The starting design is an antibody Fv set against the helices and loops of a Cro/C1-type HTH DNA-binding domain-containing protein from Treponema. Every structure here is modeled, and every effect on binding is a prediction, not a measurement.

Target: MKMKSCTRNNYSEFIEFEIQDVVSKNVKRCVAQSGYTAEELSYRTNLSVATINRLKAGQNLSFHSLSALADALGKDWRVFFA

Starting design: VH: QVQLVQSGAEVKKPGASVKVSCKGSGYTFDKYVYHWVRQAPGQRLEWIGEILASYGETKYNQKFKGRVTLTVDISASTAYMELSSLRSEDTAVYYCARSLSPTDPRTLGIWGQGTLVTVSS VL: DVVMTQSPLSLPVTPGEPASISCRSSQSLVIDEDDLYLNWYLQKPGQSPQLLIYGVSNRASGVPDRFSGSGSGTDFTLKISRVEAEDVGVYYCMQTFQIPRTFGQGTKVEIK

In silico complex, binder last:
Amino acid sequence: MKMKSCTRNNYSEFIEFEIQDVVSKNVKRCVAQSGYTAEELSYRTNLSVATINRLKAGQNLSFHSLSALADALGKDWRVFFA
Amino acid sequence: QVQLVQSGAEVKKPGASVKVSCKGSGYTFDKYVYHWVRQAPGQRLEWIGEILASYGETKYNQKFKGRVTLTVDISASTAYMELSSLRSEDTAVYYCARSLSPTDPRTLGIWGQGTLVTVSS
Amino acid sequence: DVVMTQSPLSLPVTPGEPASISCRSSQSLVIDEDDLYLNWYLQKPGQSPQLLIYGVSNRASGVPDRFSGSGSGTDFTLKISRVEAEDVGVYYCMQTFQIPRTFGQGTKVEIK
């Protein structure tokens, strides 16, 4: 549902959920296509398995973690937001 | 019992190569990352590189890139480090180490006994 | 390369007394609560190194609870609450944040 006028807090929370959902779906798809397990991704990215799992859930995103994942998967980072 | 057993001491001349073996036992070999670390007399530990056994994927200290090759033979449960173009400053004890767990590939949990490599003319 | 600097480099101790070893890194080794890139190793005389602490503060299996690790950012500490004779050796910190992985100079702990 699109509201014509939102408070900053309500609109911000809506955008956050949308971003989390988009990133979660795209990260899961890219990871599945790679065939790598979480352990193998942890090796390739130098990130913990816990961080890999948070990225697949679209949570606690950072420039460091997303860039490490994109590099390890050989993907353009923009695919995570498509 | 989980252990890593390395090949015996080597004496080499400058310009030669050395290949050190590291045999794992008591666990499933291909689940882990194998690190190589050396210690020259009186010096700190120096990381050489690592290899993910299941994929054969390596990461090297650039200081040794071009002279070091890490490999594994999963069927023999053995990791290898080959260092070429040896110099006298390569004289050191060389250690292999297995990662702590399949989920922690960066922590050196189990260490081999070390292999002394002496390079002298 | 990430430079790891330990102090002191030599630490004579009396058995039963506490000991503290400092390790500083040239870059932050803590990204978040799960990505902690600082480990501690002990090399006893004539032996291979052995893991003591991983992820800043987690004791490895079989390591007595008199050993503890702490720190954040670029400053880390290993403490031994009551030194025993078997604790002599060289202690190394190691960063795993970047390639190459790097160690501190070592701190030699010995009995006075």

HC and LC mark the antibody's heavy and light chains, and residues without either label belong to the target. Numbering is sequential along each chain.

HC Val33, HC Glu50, HC Leu52 and HC Pro105 gather around the target's Tyr43, while HC Arg106 hydrogen-bonds to Ser42 and Leu47. The light chain meets the loop residue Asn46 and extends its acidic CDR-L1 toward Ser48, Thr51 and Arg54.

## Design 1: LC F97L

Problem: What happens when LC F97L swaps an aromatic ring in CDR-L3 for leucine?

Solution: Predicted affinity holds about steady. The hydrogen bond to Asn46 survives, since it uses the antibody's backbone. Packing against His64 is lost, but LC Ile31 takes it up, which may compensate. The starting sequence remains the working design.

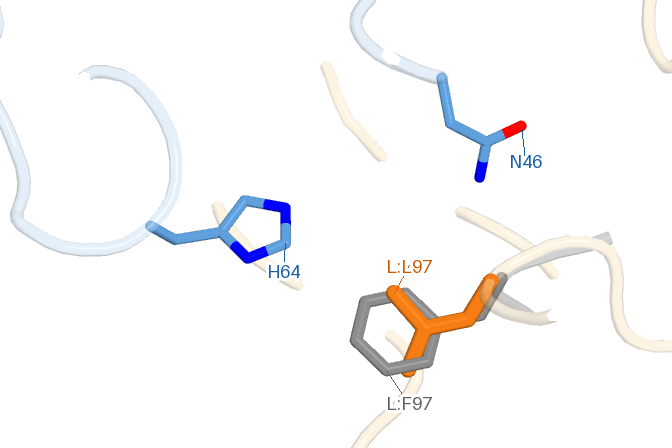
LC F97L, with the old side chain in gray, the new one in orange, and target Asn46 and His64 in blue. Throughout, dashed lines are the polar contacts of just the one model drawn; the text counts only contacts that most of the models share.

## Design 2: HC E50A and P105L

Problem: How do HC E50A in CDR-H2 and HC P105L in CDR-H3 fare together?

Solution: The pair ranks far worse and is dropped. Both original residues rest against Tyr43, and the variant cannot be placed reliably on the target. Disrupted packing around that ring is plausible, but neither substitution can be blamed alone.

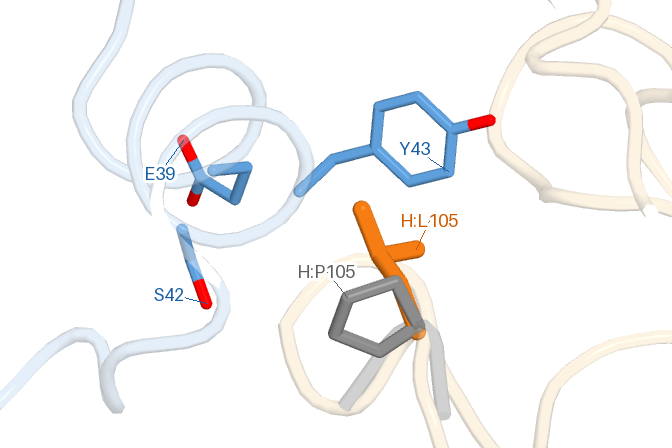
HC P105L, laid onto the earlier design's pose, beside target Glu39, Ser42 and Tyr43.

## Design 3: HC P105E

Problem: What does HC P105E do as a single substitution?

Solution: Predicted affinity falls sharply, so proline stays. Where proline packed against Tyr43, there is now no dependable pose to inspect. Glutamate adds charge and removes a backbone constraint, and either could unsettle this part of CDR-H3.

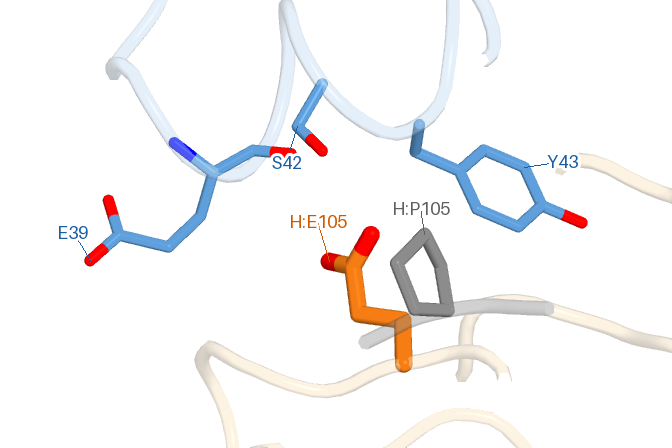
HC P105E with target Glu39, Ser42 and Tyr43.

## Design 4: HC V33Y

Problem: HC V33Y puts an aromatic side chain into CDR-H1. What follows?

Solution: It is computed to be highly unfavorable and is set aside. Valine sits against Tyr43, whereas the variant finds no convincing binding arrangement. A space that suits a small branched residue may be too tight for tyrosine.

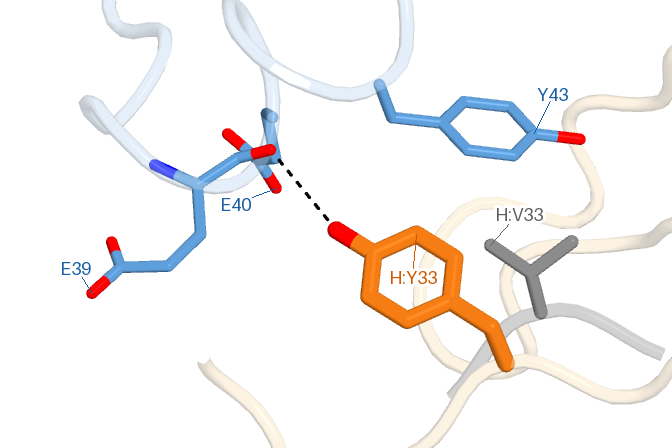
HC V33Y near target Glu39, Glu40 and Tyr43.

## Design 5: HC T103D

Problem: What comes of adding a negative charge to CDR-H3 with HC T103D?

Solution: The substitution is predicted to be tolerated, with no clear gain, and is not adopted. Threonine packs against Glu39 and Val49. Aspartate keeps the Val49 contact but brings its charge close to the similarly charged Glu39. Any repulsion may be mild, or offset by LC Ile31 settling against His64.

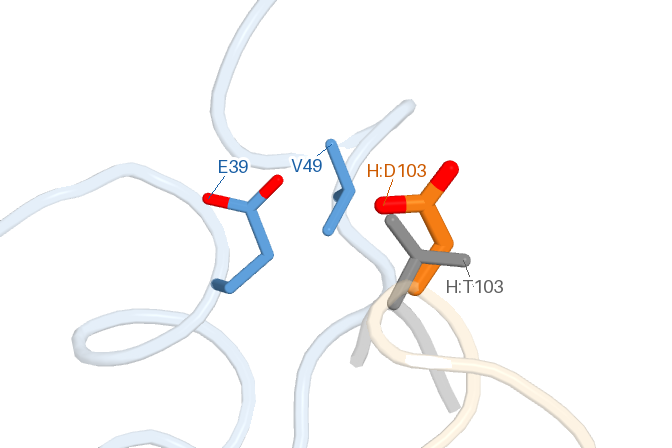
HC T103D with target Glu39 and Val49.

## Design 6: LC I31L and V56I

Problem: What is the effect of two conservative substitutions, LC I31L and LC V56I?

Solution: Predicted affinity rises, and both enter the working design. In CDR-L1, isoleucine only grazes His64, while leucine, which branches farther from the backbone, packs against it. LC position 56, in CDR-L2, makes no lasting target contact before or after. Leucine is thus the likelier contributor, though neither substitution is tested alone.

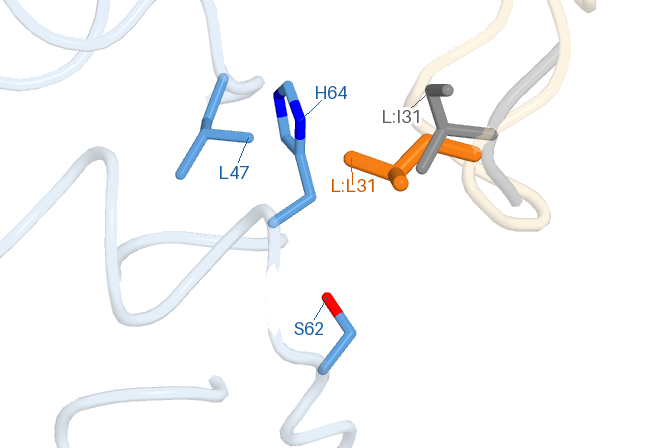
LC I31L beside target Leu47, Ser62 and His64.

## Design 7: HC E57D

Problem: Does shortening an acidic CDR-H2 side chain with HC E57D matter?

Solution: The design ranks about the same, and glutamate stays. Aspartate preserves the backbone hydrogen bond to Tyr43 and the salt bridge with Arg44, but stops packing against them. LC Glu33 also loses its salt bridge with Arg54. The retained polar contacts may matter more here than side-chain length.

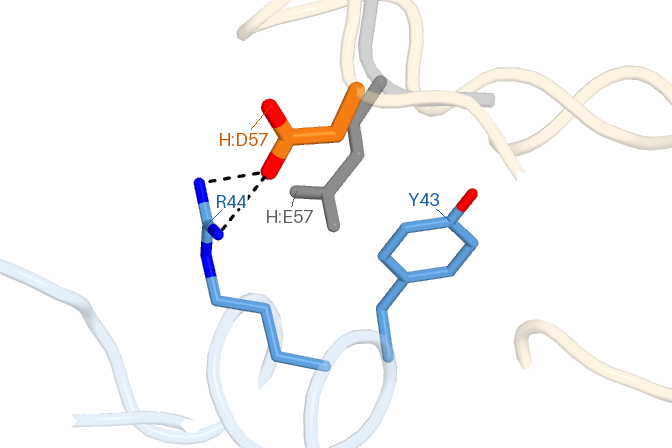
HC E57D with target Tyr43 and Arg44.

## Design 8: HC R106Y

Problem: How does CDR-H3 respond when HC R106Y replaces arginine with tyrosine?

Solution: Predicted affinity decreases, so arginine is retained. It lies against Asn46 and hydrogen-bonds to the Ser42 side chain and the backbones of Ser42 and Leu47. Tyrosine keeps the Asn46 and Leu47 contacts but lets go of Ser42. Its hydroxyl probably cannot bridge the groups that arginine's broad guanidinium can.

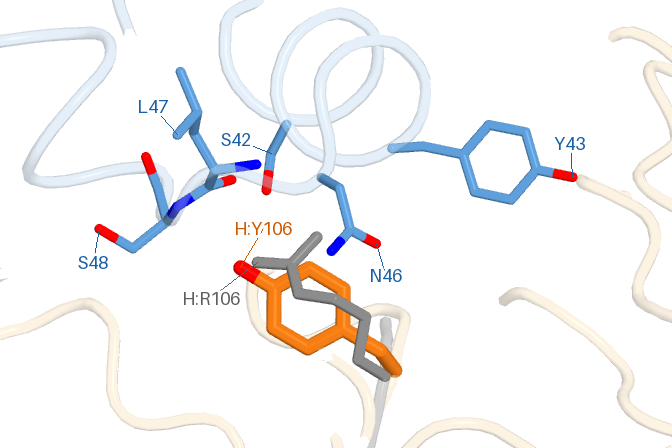
HC R106Y among target Ser42, Tyr43, Asn46, Leu47 and Ser48.

## Design 9: LC Y37L

Problem: What does LC Y37L do in CDR-L1?

Solution: It is predicted to be severely damaging and is discarded. Tyrosine rests on Asn46 and hydrogen-bonds to its backbone, while leucine makes no consistent target contact. HC Arg106 also shifts, trading its bonds to Ser42 and Leu47 for the Asn46 backbone, and LC Asp35 comes against Leu47. The tyrosine appears to help organize its neighbors as well as hold the target.

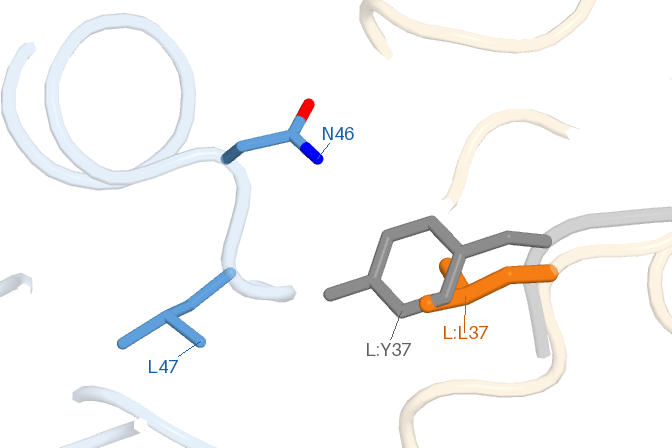
LC Y37L with target Asn46 and Leu47.

## Design 10: HC T103S

Problem: HC T103S removes a methyl group from CDR-H3. Where does that leave the design?

Solution: It ranks better and becomes the working design. Threonine packs against Glu39 and Val49, whereas serine only brushes these and Ser42, so the contacts do not explain the gain. A smaller, neutral side chain may fit more easily, without the charge that aspartate brings near Glu39.

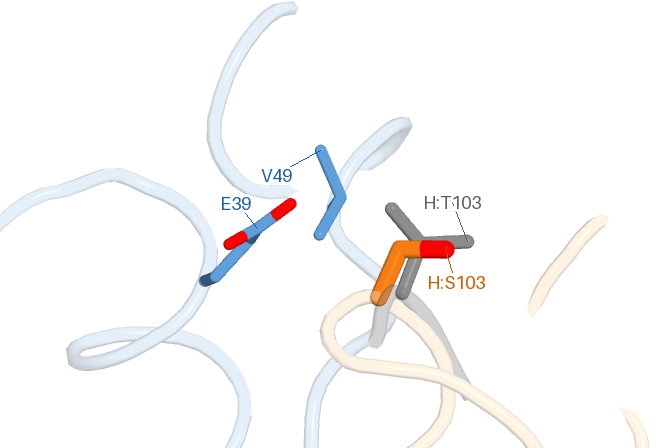
HC T103S beside target Glu39 and Val49.

## Design 11: HC R106T

Problem: What if HC R106T installs a short polar residue in CDR-H3?

Solution: Predicted affinity falls steeply, and the working design is unchanged. Threonine loses arginine's hydrogen bonds to Ser42 and Leu47 and hardly reaches Asn46. Alongside the milder loss with tyrosine, this suggests the position needs both reach and hydrogen-bond donors.

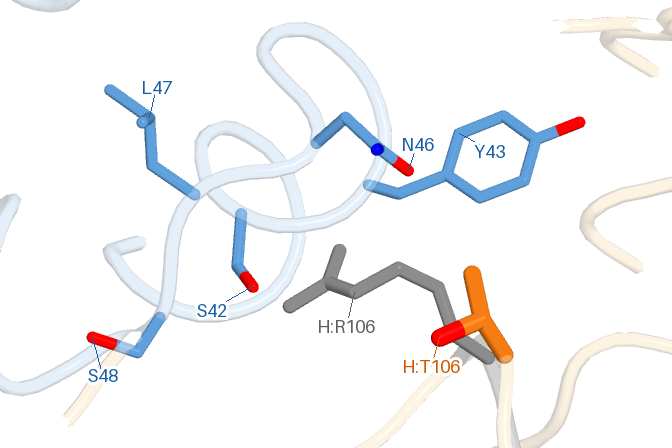
HC R106T with target Ser42, Tyr43, Asn46, Leu47 and Ser48.

## Design 12: LC D32W

Problem: How does a large aromatic residue, introduced by LC D32W, fare in CDR-L1?

Solution: This design ranks far worse and is not kept. In the working design, LC Asp32 hydrogen-bonds to Thr51 and forms a salt bridge with Arg54. Tryptophan does neither, and merely skims Leu61 and Ser62. The loop's contacts also reshuffle: LC Asp34 leaves Ala50, bonds to Thr51 and takes over Ser48 from LC Asp35. Lost charge and added bulk may both contribute.

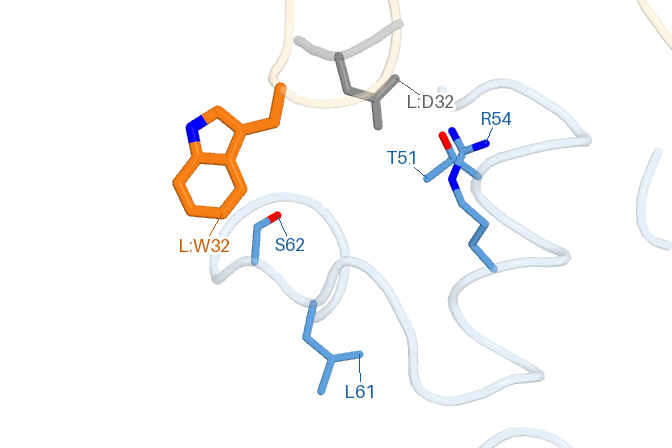
LC D32W with target Thr51, Arg54, Leu61 and Ser62.

## Design 13: HC S103Y and R106E

Problem: What results from combining HC S103Y and HC R106E in CDR-H3?

Solution: The combination is computed to be strongly unfavorable, and neither substitution is carried forward. No trustworthy pose emerges. Glutamate cannot donate arginine's hydrogen bonds to Ser42 and Leu47, and tyrosine may crowd the spot where serine lightly meets Glu39, Ser42 and Val49. Their effects cannot be separated.

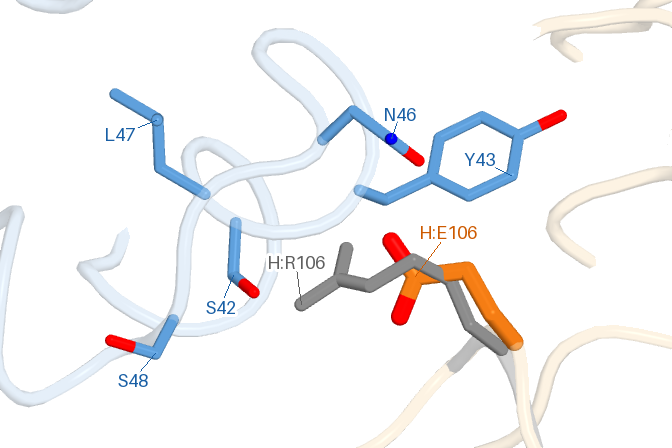
HC R106E, laid onto the earlier design's pose, with target Ser42, Tyr43, Asn46, Leu47 and Ser48.

## Design 14: HC Y55R

Problem: What happens when HC Y55R brings a positive charge to CDR-H2?

Solution: Predicted affinity increases, and the working design takes on the arginine. Tyrosine packs against Tyr36 and Glu40 and hydrogen-bonds to Glu40. Arginine keeps that packing, forms a salt bridge with Glu40 and hydrogen-bonds to the Gly35 backbone. Glu40 also gains packing from HC Leu52 and a hydrogen bond from HC Ser54, although HC Glu57 stops packing against Tyr43. Matching the target's negative charge is a likely reason for the gain.

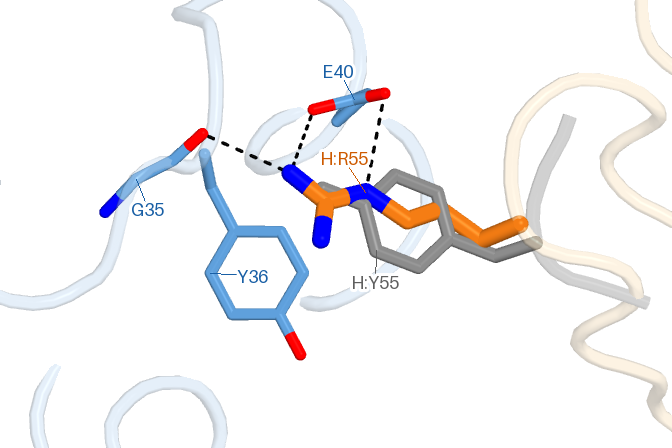
HC Y55R beside target Gly35, Tyr36 and Glu40.

## Design 15: HC T58I

Problem: Does making a CDR-H2 residue more hydrophobic with HC T58I change anything?

Solution: Predicted affinity is essentially unchanged, so threonine remains. Either residue makes only glancing contact with Tyr43, which may be why the swap matters little. A new backbone hydrogen bond between HC Glu50 and Tyr43 brings no evident benefit.

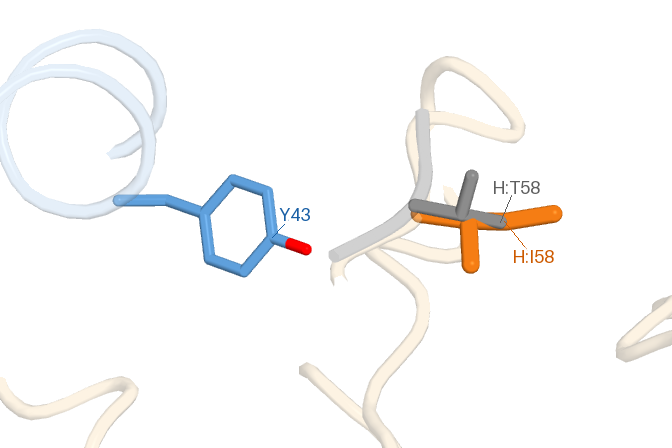
HC T58I near target Tyr43.

## The final design

The best design is Design 14, carrying LC I31L, LC V56I, HC T103S and HC Y55R. It ranks far better than the start, and its interface is predicted with confidence.

Final design: VH: QVQLVQSGAEVKKPGASVKVSCKGSGYTFDKYVYHWVRQAPGQRLEWIGEILASRGETKYNQKFKGRVTLTVDISASTAYMELSSLRSEDTAVYYCARSLSPSDPRTLGIWGQGTLVTVSS VL: DVVMTQSPLSLPVTPGEPASISCRSSQSLVLDEDDLYLNWYLQKPGQSPQLLIYGISNRASGVPDRFSGSGSGTDFTLKISRVEAEDVGVYYCMQTFQIPRTFGQGTKVEIK

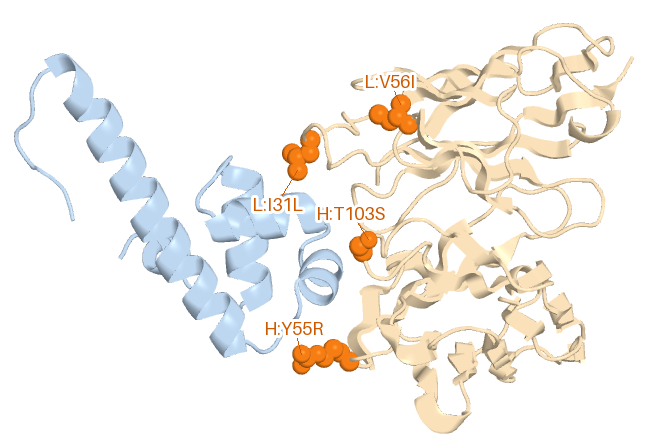
The whole final complex, with the target in pale blue, the binder in pale orange and side chains that differ from the start as orange spheres.

## What this target wants

The predictions favor a close fit around Tyr43, with compact HC Val33 and HC Pro105 alongside HC Glu50, HC Leu52 and HC Lys59. Around Asn46, they favor side chains that can reach and hydrogen-bond to the target's backbone: arginine at HC 106 and tyrosine at LC 37.

Complementary charges flank this center. The models prefer arginine at HC 55 for Glu40, accept either acid at HC 57 for Arg44, and place an acidic CDR-L1 against Ser48, Thr51 and Arg54. Small, neutral serine is favored at HC 103 near Val49. Leucine at LC 31 appears to suit His64, though it is tested only with LC V56I.

LC 97 and HC 58 tolerate the substitutions tried. The predictions argue against a bulky ring at HC 33 or LC 32, an acid at HC 105, and replacements that give up the hydrogen bonds of HC Arg106 or LC Tyr37.